Q: The target is a bacterial low-complexity protein: MHSSALQRTLTAAVLLLPLSPFVQAAPVVPLSVTPYGTPEQRLRQTGACRGCDLRGRDLSGAHLIGVDLRDADLRGAVLVGANLEGADLSGARLNRADLRRANLTNAELSGVDLRLADLSDAVVINAYAPGVRSEGIRYAGADLTGSHLIYGGGD

The starting binder is: DDGLTPEERAILERLEELFRELSKKLMPFYRGMSPKMGARIAEVAAENPGLSEEEVYQIVDAEARPVINKRVGEIQKEYPESVAAALQ

A: All structures and outcomes here are computed, so each verdict rests on a prediction rather than an assay.

Q: Asparagine in place of the binder's Tyr30: keep or toss?

A: Toss; predicted binding is far worse. Tyr30, on the first helix, lies against target Ile65, Gly66 and Gly86 and hydrogen-bonds to target Glu85 and Asn106. Asparagine is probably too small to span that patch, though the variant cannot be placed reliably.

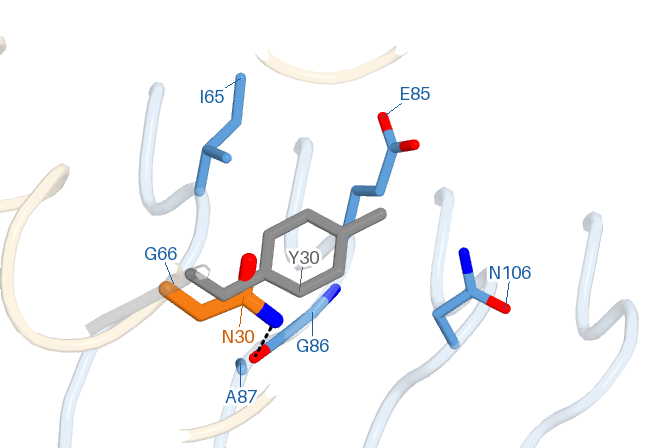
Asparagine in place of Tyr30, with the old side chain gray, the new one orange, and target residues, including Glu85 and Asn106, blue. Each close-up shows one of several predicted models, with close polar atoms joined by dashes; a bond that most other predictions lack is treated as absent in the text.

Q: Do arginines in place of Ser23 and Met27 reduce the binder's hold?

A: Yes, the predicted hold is reduced. Arg23 hydrogen-bonds to target Asn126 instead of Glu108, while Arg27 trades packing against target Gly86, Asp88 and Glu108 for a salt bridge to Glu108. The binder shifts, and its Phe19 and Arg20 leave target Tyr128, which may outweigh the new bonds.

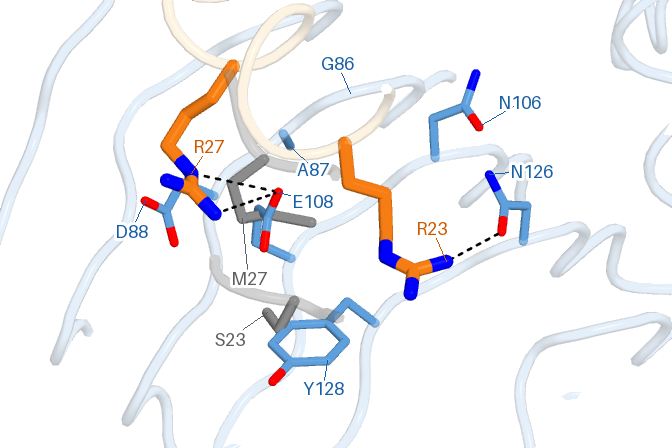
Arginines in place of Ser23 and Met27, with target Glu108, Asn126 and Tyr128.

Q: True or false: relative to the parent sequence, tyrosine in place of Arg31 favors binding.

A: False; it is predicted to disfavor binding strongly. Arg31 forms a salt bridge with target Asp88, despite the target's positive Arg70 nearby. Neutral tyrosine cannot replace that pairing, a likely cause, although the variant's placement is uncertain.

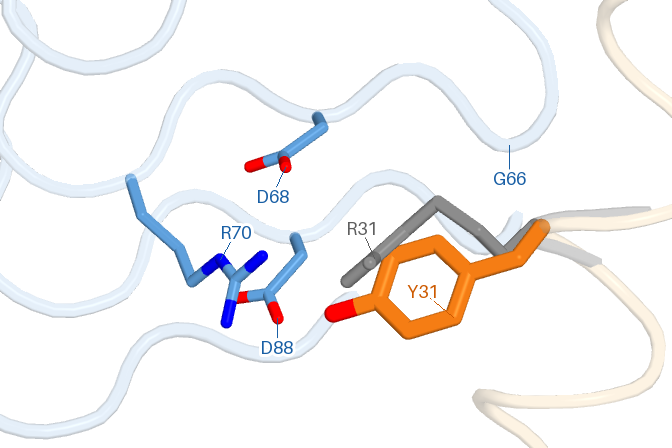
Tyrosine in place of Arg31, overlaid on the earlier pose, with target Asp68, Arg70 and Asp88.

Q: Tyrosine in place of Phe19 and alanine in place of Val72: keep or toss?

A: Toss; modelled binding worsens. Phe19 rests against target Tyr128, Gly146 and His148, which the more polar tyrosine only grazes. Ala72 loses valine's faint contact with target Asn106. Either mutation could be responsible.

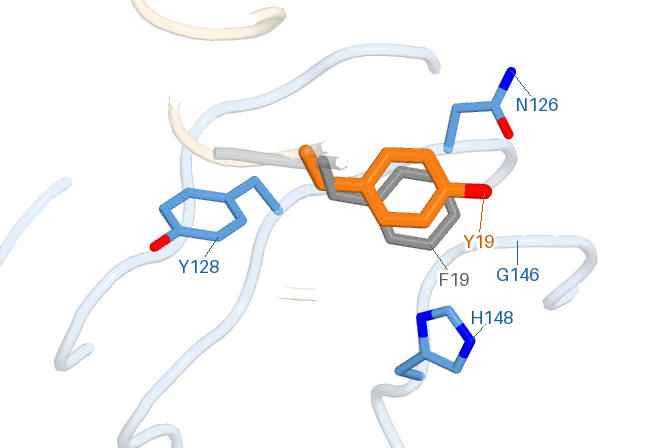
Tyrosine in place of Phe19, with target Tyr128, Gly146 and His148.

Q: Do lysine in place of Arg31 and arginine in place of Ser34 loosen the hold?

A: Yes, the computed hold weakens. The binder moves, and Arg34 reaches target Gly47 and Val67 as well as Gly66. Lys31 loses the bridge to target Asp88 yet stays near target Arg70, suggesting that positive charge alone is insufficient.

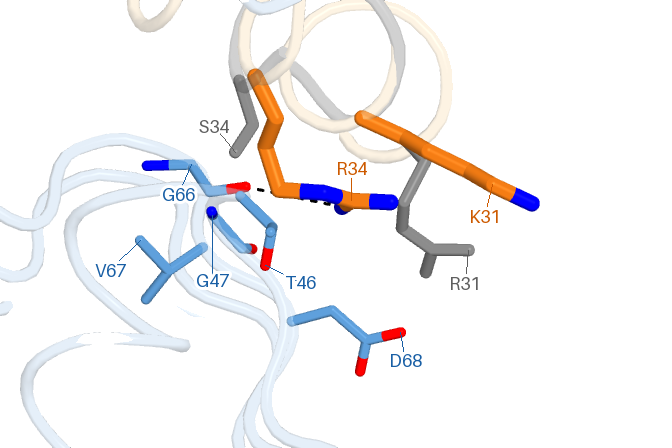
Lysine in place of Arg31 and arginine in place of Ser34, with target Gly47, Gly66 and Asp68 and the old binder overlaid on the new pose.

Q: True or false: arginine in place of Phe19, with glutamate in place of Gly32, favors binding.

A: True, by prediction, and both enter the parent sequence. Arg19 still lies against target Tyr128 and His148 and adds a hydrogen bond to the latter, as suits a flat group that also donates hydrogen bonds. The pose changes, bringing binder Tyr57 against target Ala62. Glu32 has no lasting target contact but may steady the helix, so neither mutation can take sole credit.

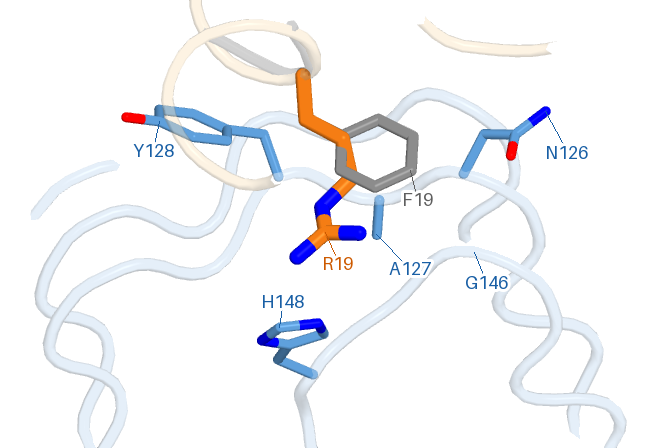
Arginine in place of Phe19, with target Tyr128 and His148.

Q: Arginine in place of Ser34, alone this time: keep or toss?

A: Either; predicted binding is about the same, so serine stays. Arginine preserves the hydrogen bond to target Ile65's backbone and adds packing, while binder Met37 and Ile41 leave target His63 and binder Glu54 engages it. This points to Lys31 as the earlier liability, although the parent sequence has since changed.

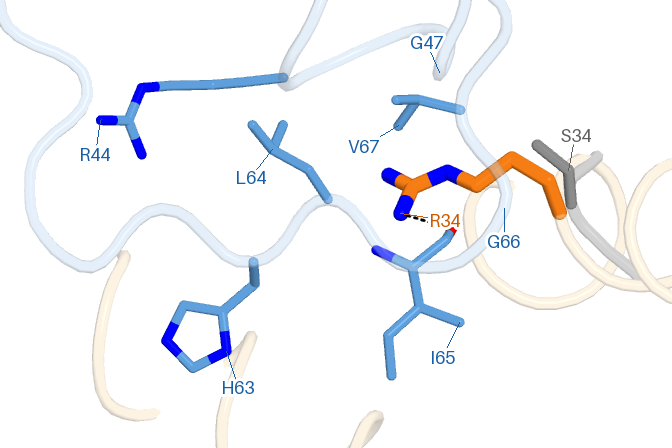
Arginine in place of Ser34, with target Gly47, Ile65 and Val67 and the old binder overlaid on the new pose.

Q: Do lysine in place of Arg20 and valine in place of Arg31 reduce the hold?

A: Yes, the predicted hold drops sharply. Lys20 still meets target Tyr128, but Val31 merely brushes target Gly66. In this parent sequence Arg31 pairs with both target Asp68 and Asp88, so losing those salt bridges is the likelier cause.

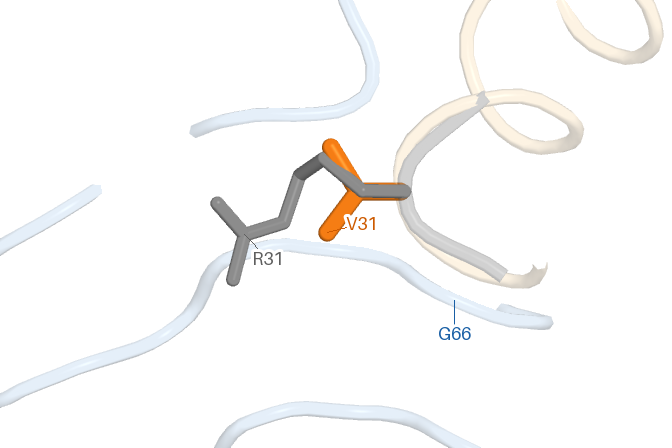
Valine in place of Arg31, with target Gly66 and the old binder overlaid on the new pose.

Q: True or false: histidine in place of Arg19, with glutamate in place of Arg31, favors binding.

A: False; computed binding is much worse. His19 retains contact with target Tyr128 and His148 and hydrogen-bonds to target Asn126's backbone. Glu31, however, puts negative charge beside target Asp88, probably turning attraction into repulsion. Binder Met27 and Ser34 also lose contacts.

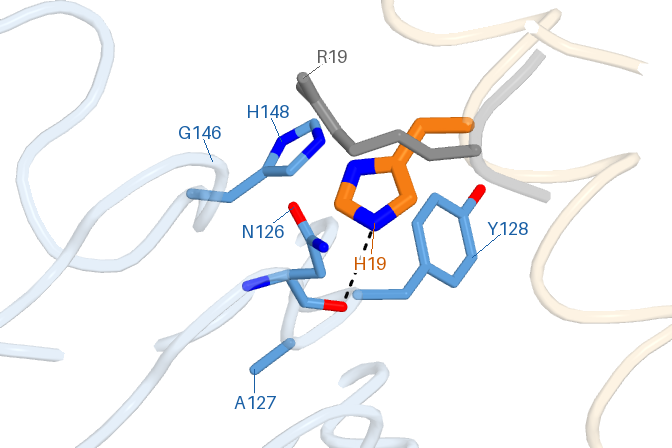
Histidine in place of Arg19, with target Asn126, Tyr128 and His148.

Q: Glutamine in place of Arg19 and leucine in place of Ser23: keep or toss?

A: Toss; binding is expected to worsen. Gln19 gives up target His148 for hydrogen bonds to the target backbone at Asn126, Ala127 and Gly146, and Leu23 adds contact with target Asn106. These contacts do not readily explain the decline.

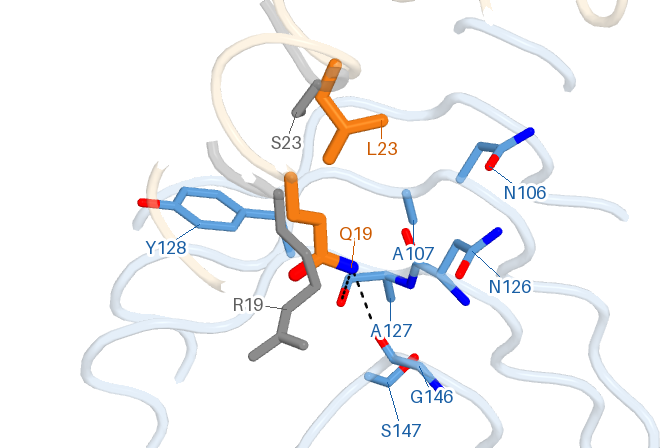
Glutamine in place of Arg19 and leucine in place of Ser23, with target Asn106, Asn126 and Tyr128.

Q: Do histidine in place of Tyr30 and leucine in place of Ile68 weaken the binder's hold?

A: Yes, the modelled hold is far weaker, and no dependable arrangement emerges. Binder Ile68 only skims target Ile65 and Glu85, so suspicion falls on position 30, where histidine's smaller ring probably cannot match tyrosine's reach to target Glu85 and Asn106.

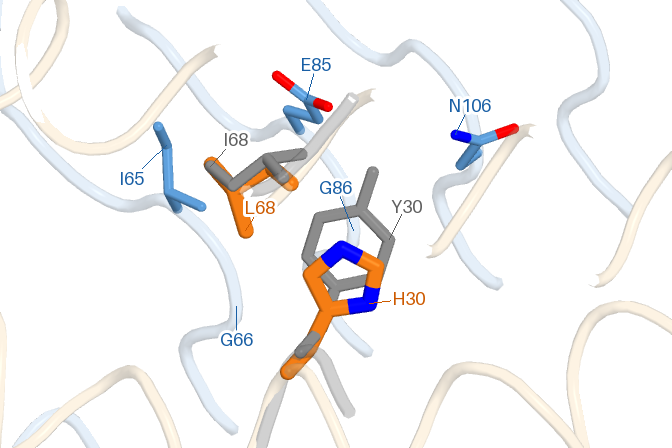
Histidine in place of Tyr30 and leucine in place of Ile68, overlaid on the earlier pose, with target Ile65, Glu85 and Asn106.

Q: True or false: histidine in place of Ser34 favors binding.

A: False; predicted binding is essentially unaffected, and serine remains. His34 keeps the bond to target Ile65's backbone and hydrogen-bonds to target His63, but binder Asp61 loses its own bond to His63. The changes may cancel.

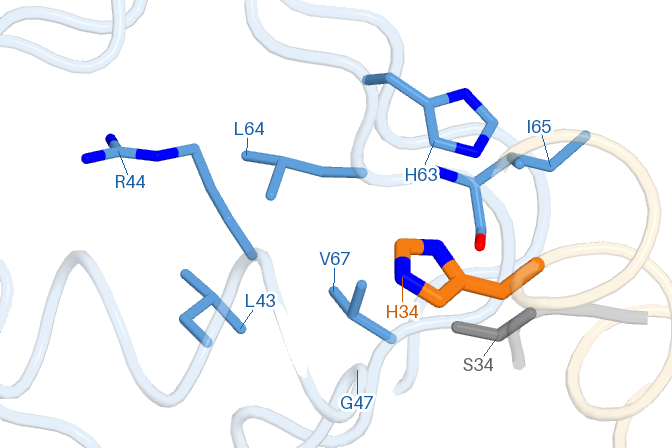
Histidine in place of Ser34, with target Gly47, His63 and Ile65.

Q: Lysine in place of Glu16 and arginine in place of Met27: keep or toss?

A: Either; computed binding hardly changes, and neither is carried forward. Position 16 stays at the fringe of target Tyr128. In a shifted pose, Arg27 forms salt bridges with target Asp88 and Glu108, and binder Arg19 also pairs with Glu108, while binder Ser23 leaves Tyr128. The new pairs may only repay the cost of taking charges out of water.

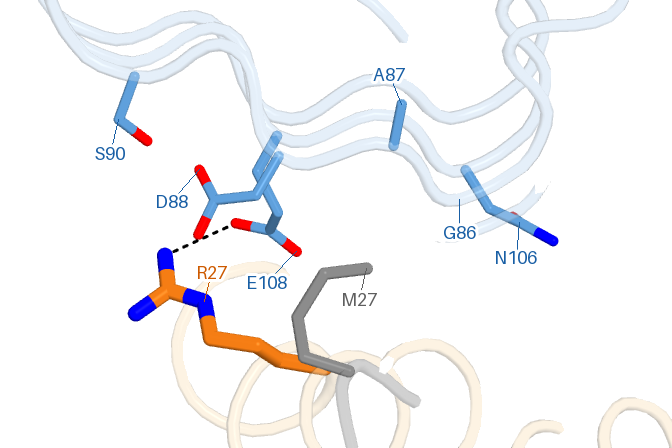
Arginine in place of Met27, with target Asp88 and Glu108.

Q: Do glycine in place of Ser23 and asparagine in place of Ser34 reduce the hold?

A: No, the predicted hold is about the same, and the parent sequence stands. Gly23 loses contact with target Tyr128, while Asn34 keeps the bond to target Ile65's backbone. Binder Asp61 releases target His63, but binder Arg19 gains bonds to target Glu108 and Asn126, perhaps compensating.

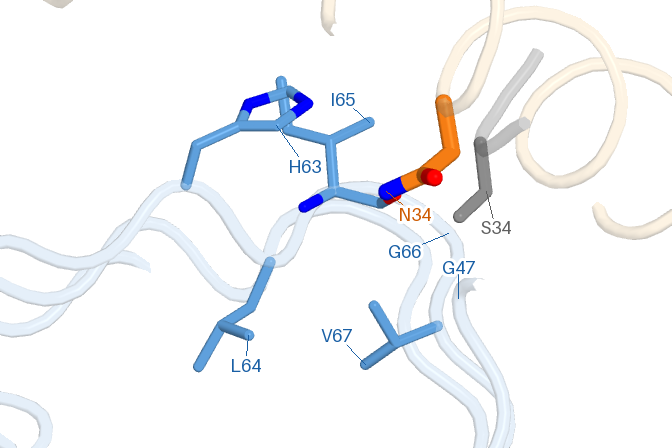
Asparagine in place of Ser34, with target His63, Ile65 and Gly66.

Q: True or false: glutamate in place of Pro35 favors binding.

A: True; predicted binding improves, and Glu35 joins the parent sequence. Neither residue contacts the target steadily, so the effect is probably indirect: removing proline's rigid ring may let the helix settle differently. As the binder shifts, its Arg31 hydrogen-bonds to target Gly47's backbone and its Glu54 to target His63. Binder Met37 and Ile41 leave His63, and binder Ser34 loses its bond to target Ile65.

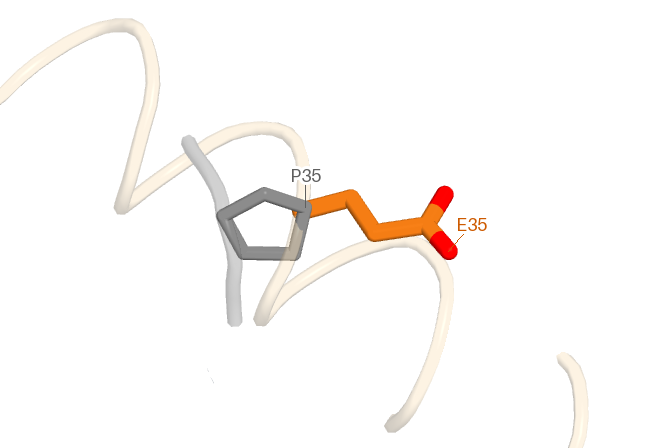
Glutamate in place of Pro35, with no target residue near enough to draw.

Q: Phenylalanine in place of Tyr57 and lysine in place of Asp61: keep or toss?

A: Toss; modelled binding is far worse. On the second helix, Phe57 still rests on target His63, but Lys61 loses aspartate's hydrogen bond to it and scarcely reaches target Asn83. The binder moves, and its Arg31 stops packing against target Asp68. The charge reversal is a plausible cause, but this round cannot separate it from the missing hydroxyl.

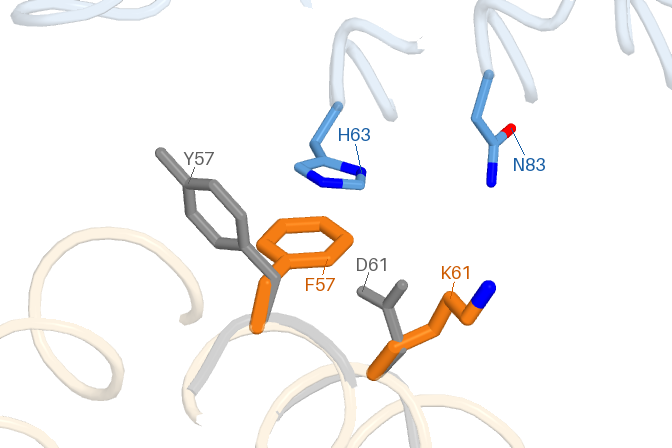
Phenylalanine in place of Tyr57 and lysine in place of Asp61, with target His63 and Asn83 and the old binder overlaid on the new pose.

Q: Do glutamate in place of Asp61 and arginine in place of Pro80 reduce the hold?

A: No, the predicted hold becomes firmer, and both are kept. Glu61 loses the bond to target His63 and only grazes target Ile65, while Arg80 has no stable target contact. Binder Arg19 switches its hydrogen bond from the backbone of target Gly146 to that of Asn126. The contacts leave the gain unexplained, though replacing proline may help the second helix.

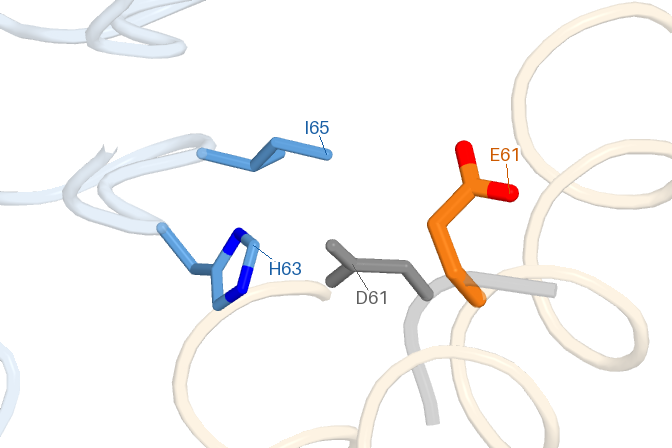
Glutamate in place of Asp61, with target His63 and Ile65.

Q: Which design comes out best overall?

A: The binder carrying Arg19, Glu32, Glu35, Glu61 and Arg80, which has a confidently modelled interface and is predicted to bind far better than the start: DDGLTPEERAILERLEELRRELSKKLMPFYREMSEKMGARIAEVAAENPGLSEEEVYQIVEAEARPVINKRVGEIQKEYRESVAAALQ

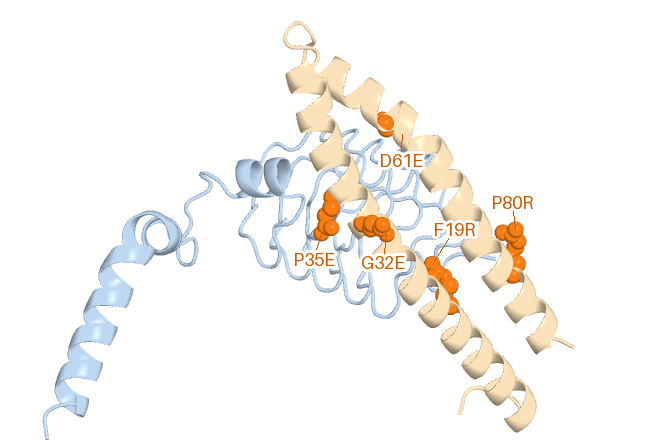
The whole final complex, with the target pale blue, the binder pale orange, and side chains that differ from the start as orange spheres.

Q: What does this target want from a binder?

A: The predictions favor a helix that presents tyrosine at 30 and arginine at 31 to the target's loops. The tyrosine covers the patch around target Ile65 and Gly86 and bonds to target Glu85 and Asn106, while the arginine pairs with target Asp88. Every design replacing either fares worse, even with histidine at 30 or lysine at 31.

Around that core, the favored binder sets Arg19 and Arg20 against target Tyr128, Ser23 and Met27 against target Glu108, Glu54 and Tyr57 against target His63, and Arg65 against target Glu85. Binder position 34 accepts several polar side chains without benefit.

The predictions also favor glutamate over proline at 35, and every improving round replaces a helical glycine or proline that has no steady target contact. Position 61 tolerates either acidic residue, whereas lysine there together with phenylalanine at 57 is best avoided. Extra contacts alone are a poor guide, since even new salt bridges can leave predicted binding unchanged.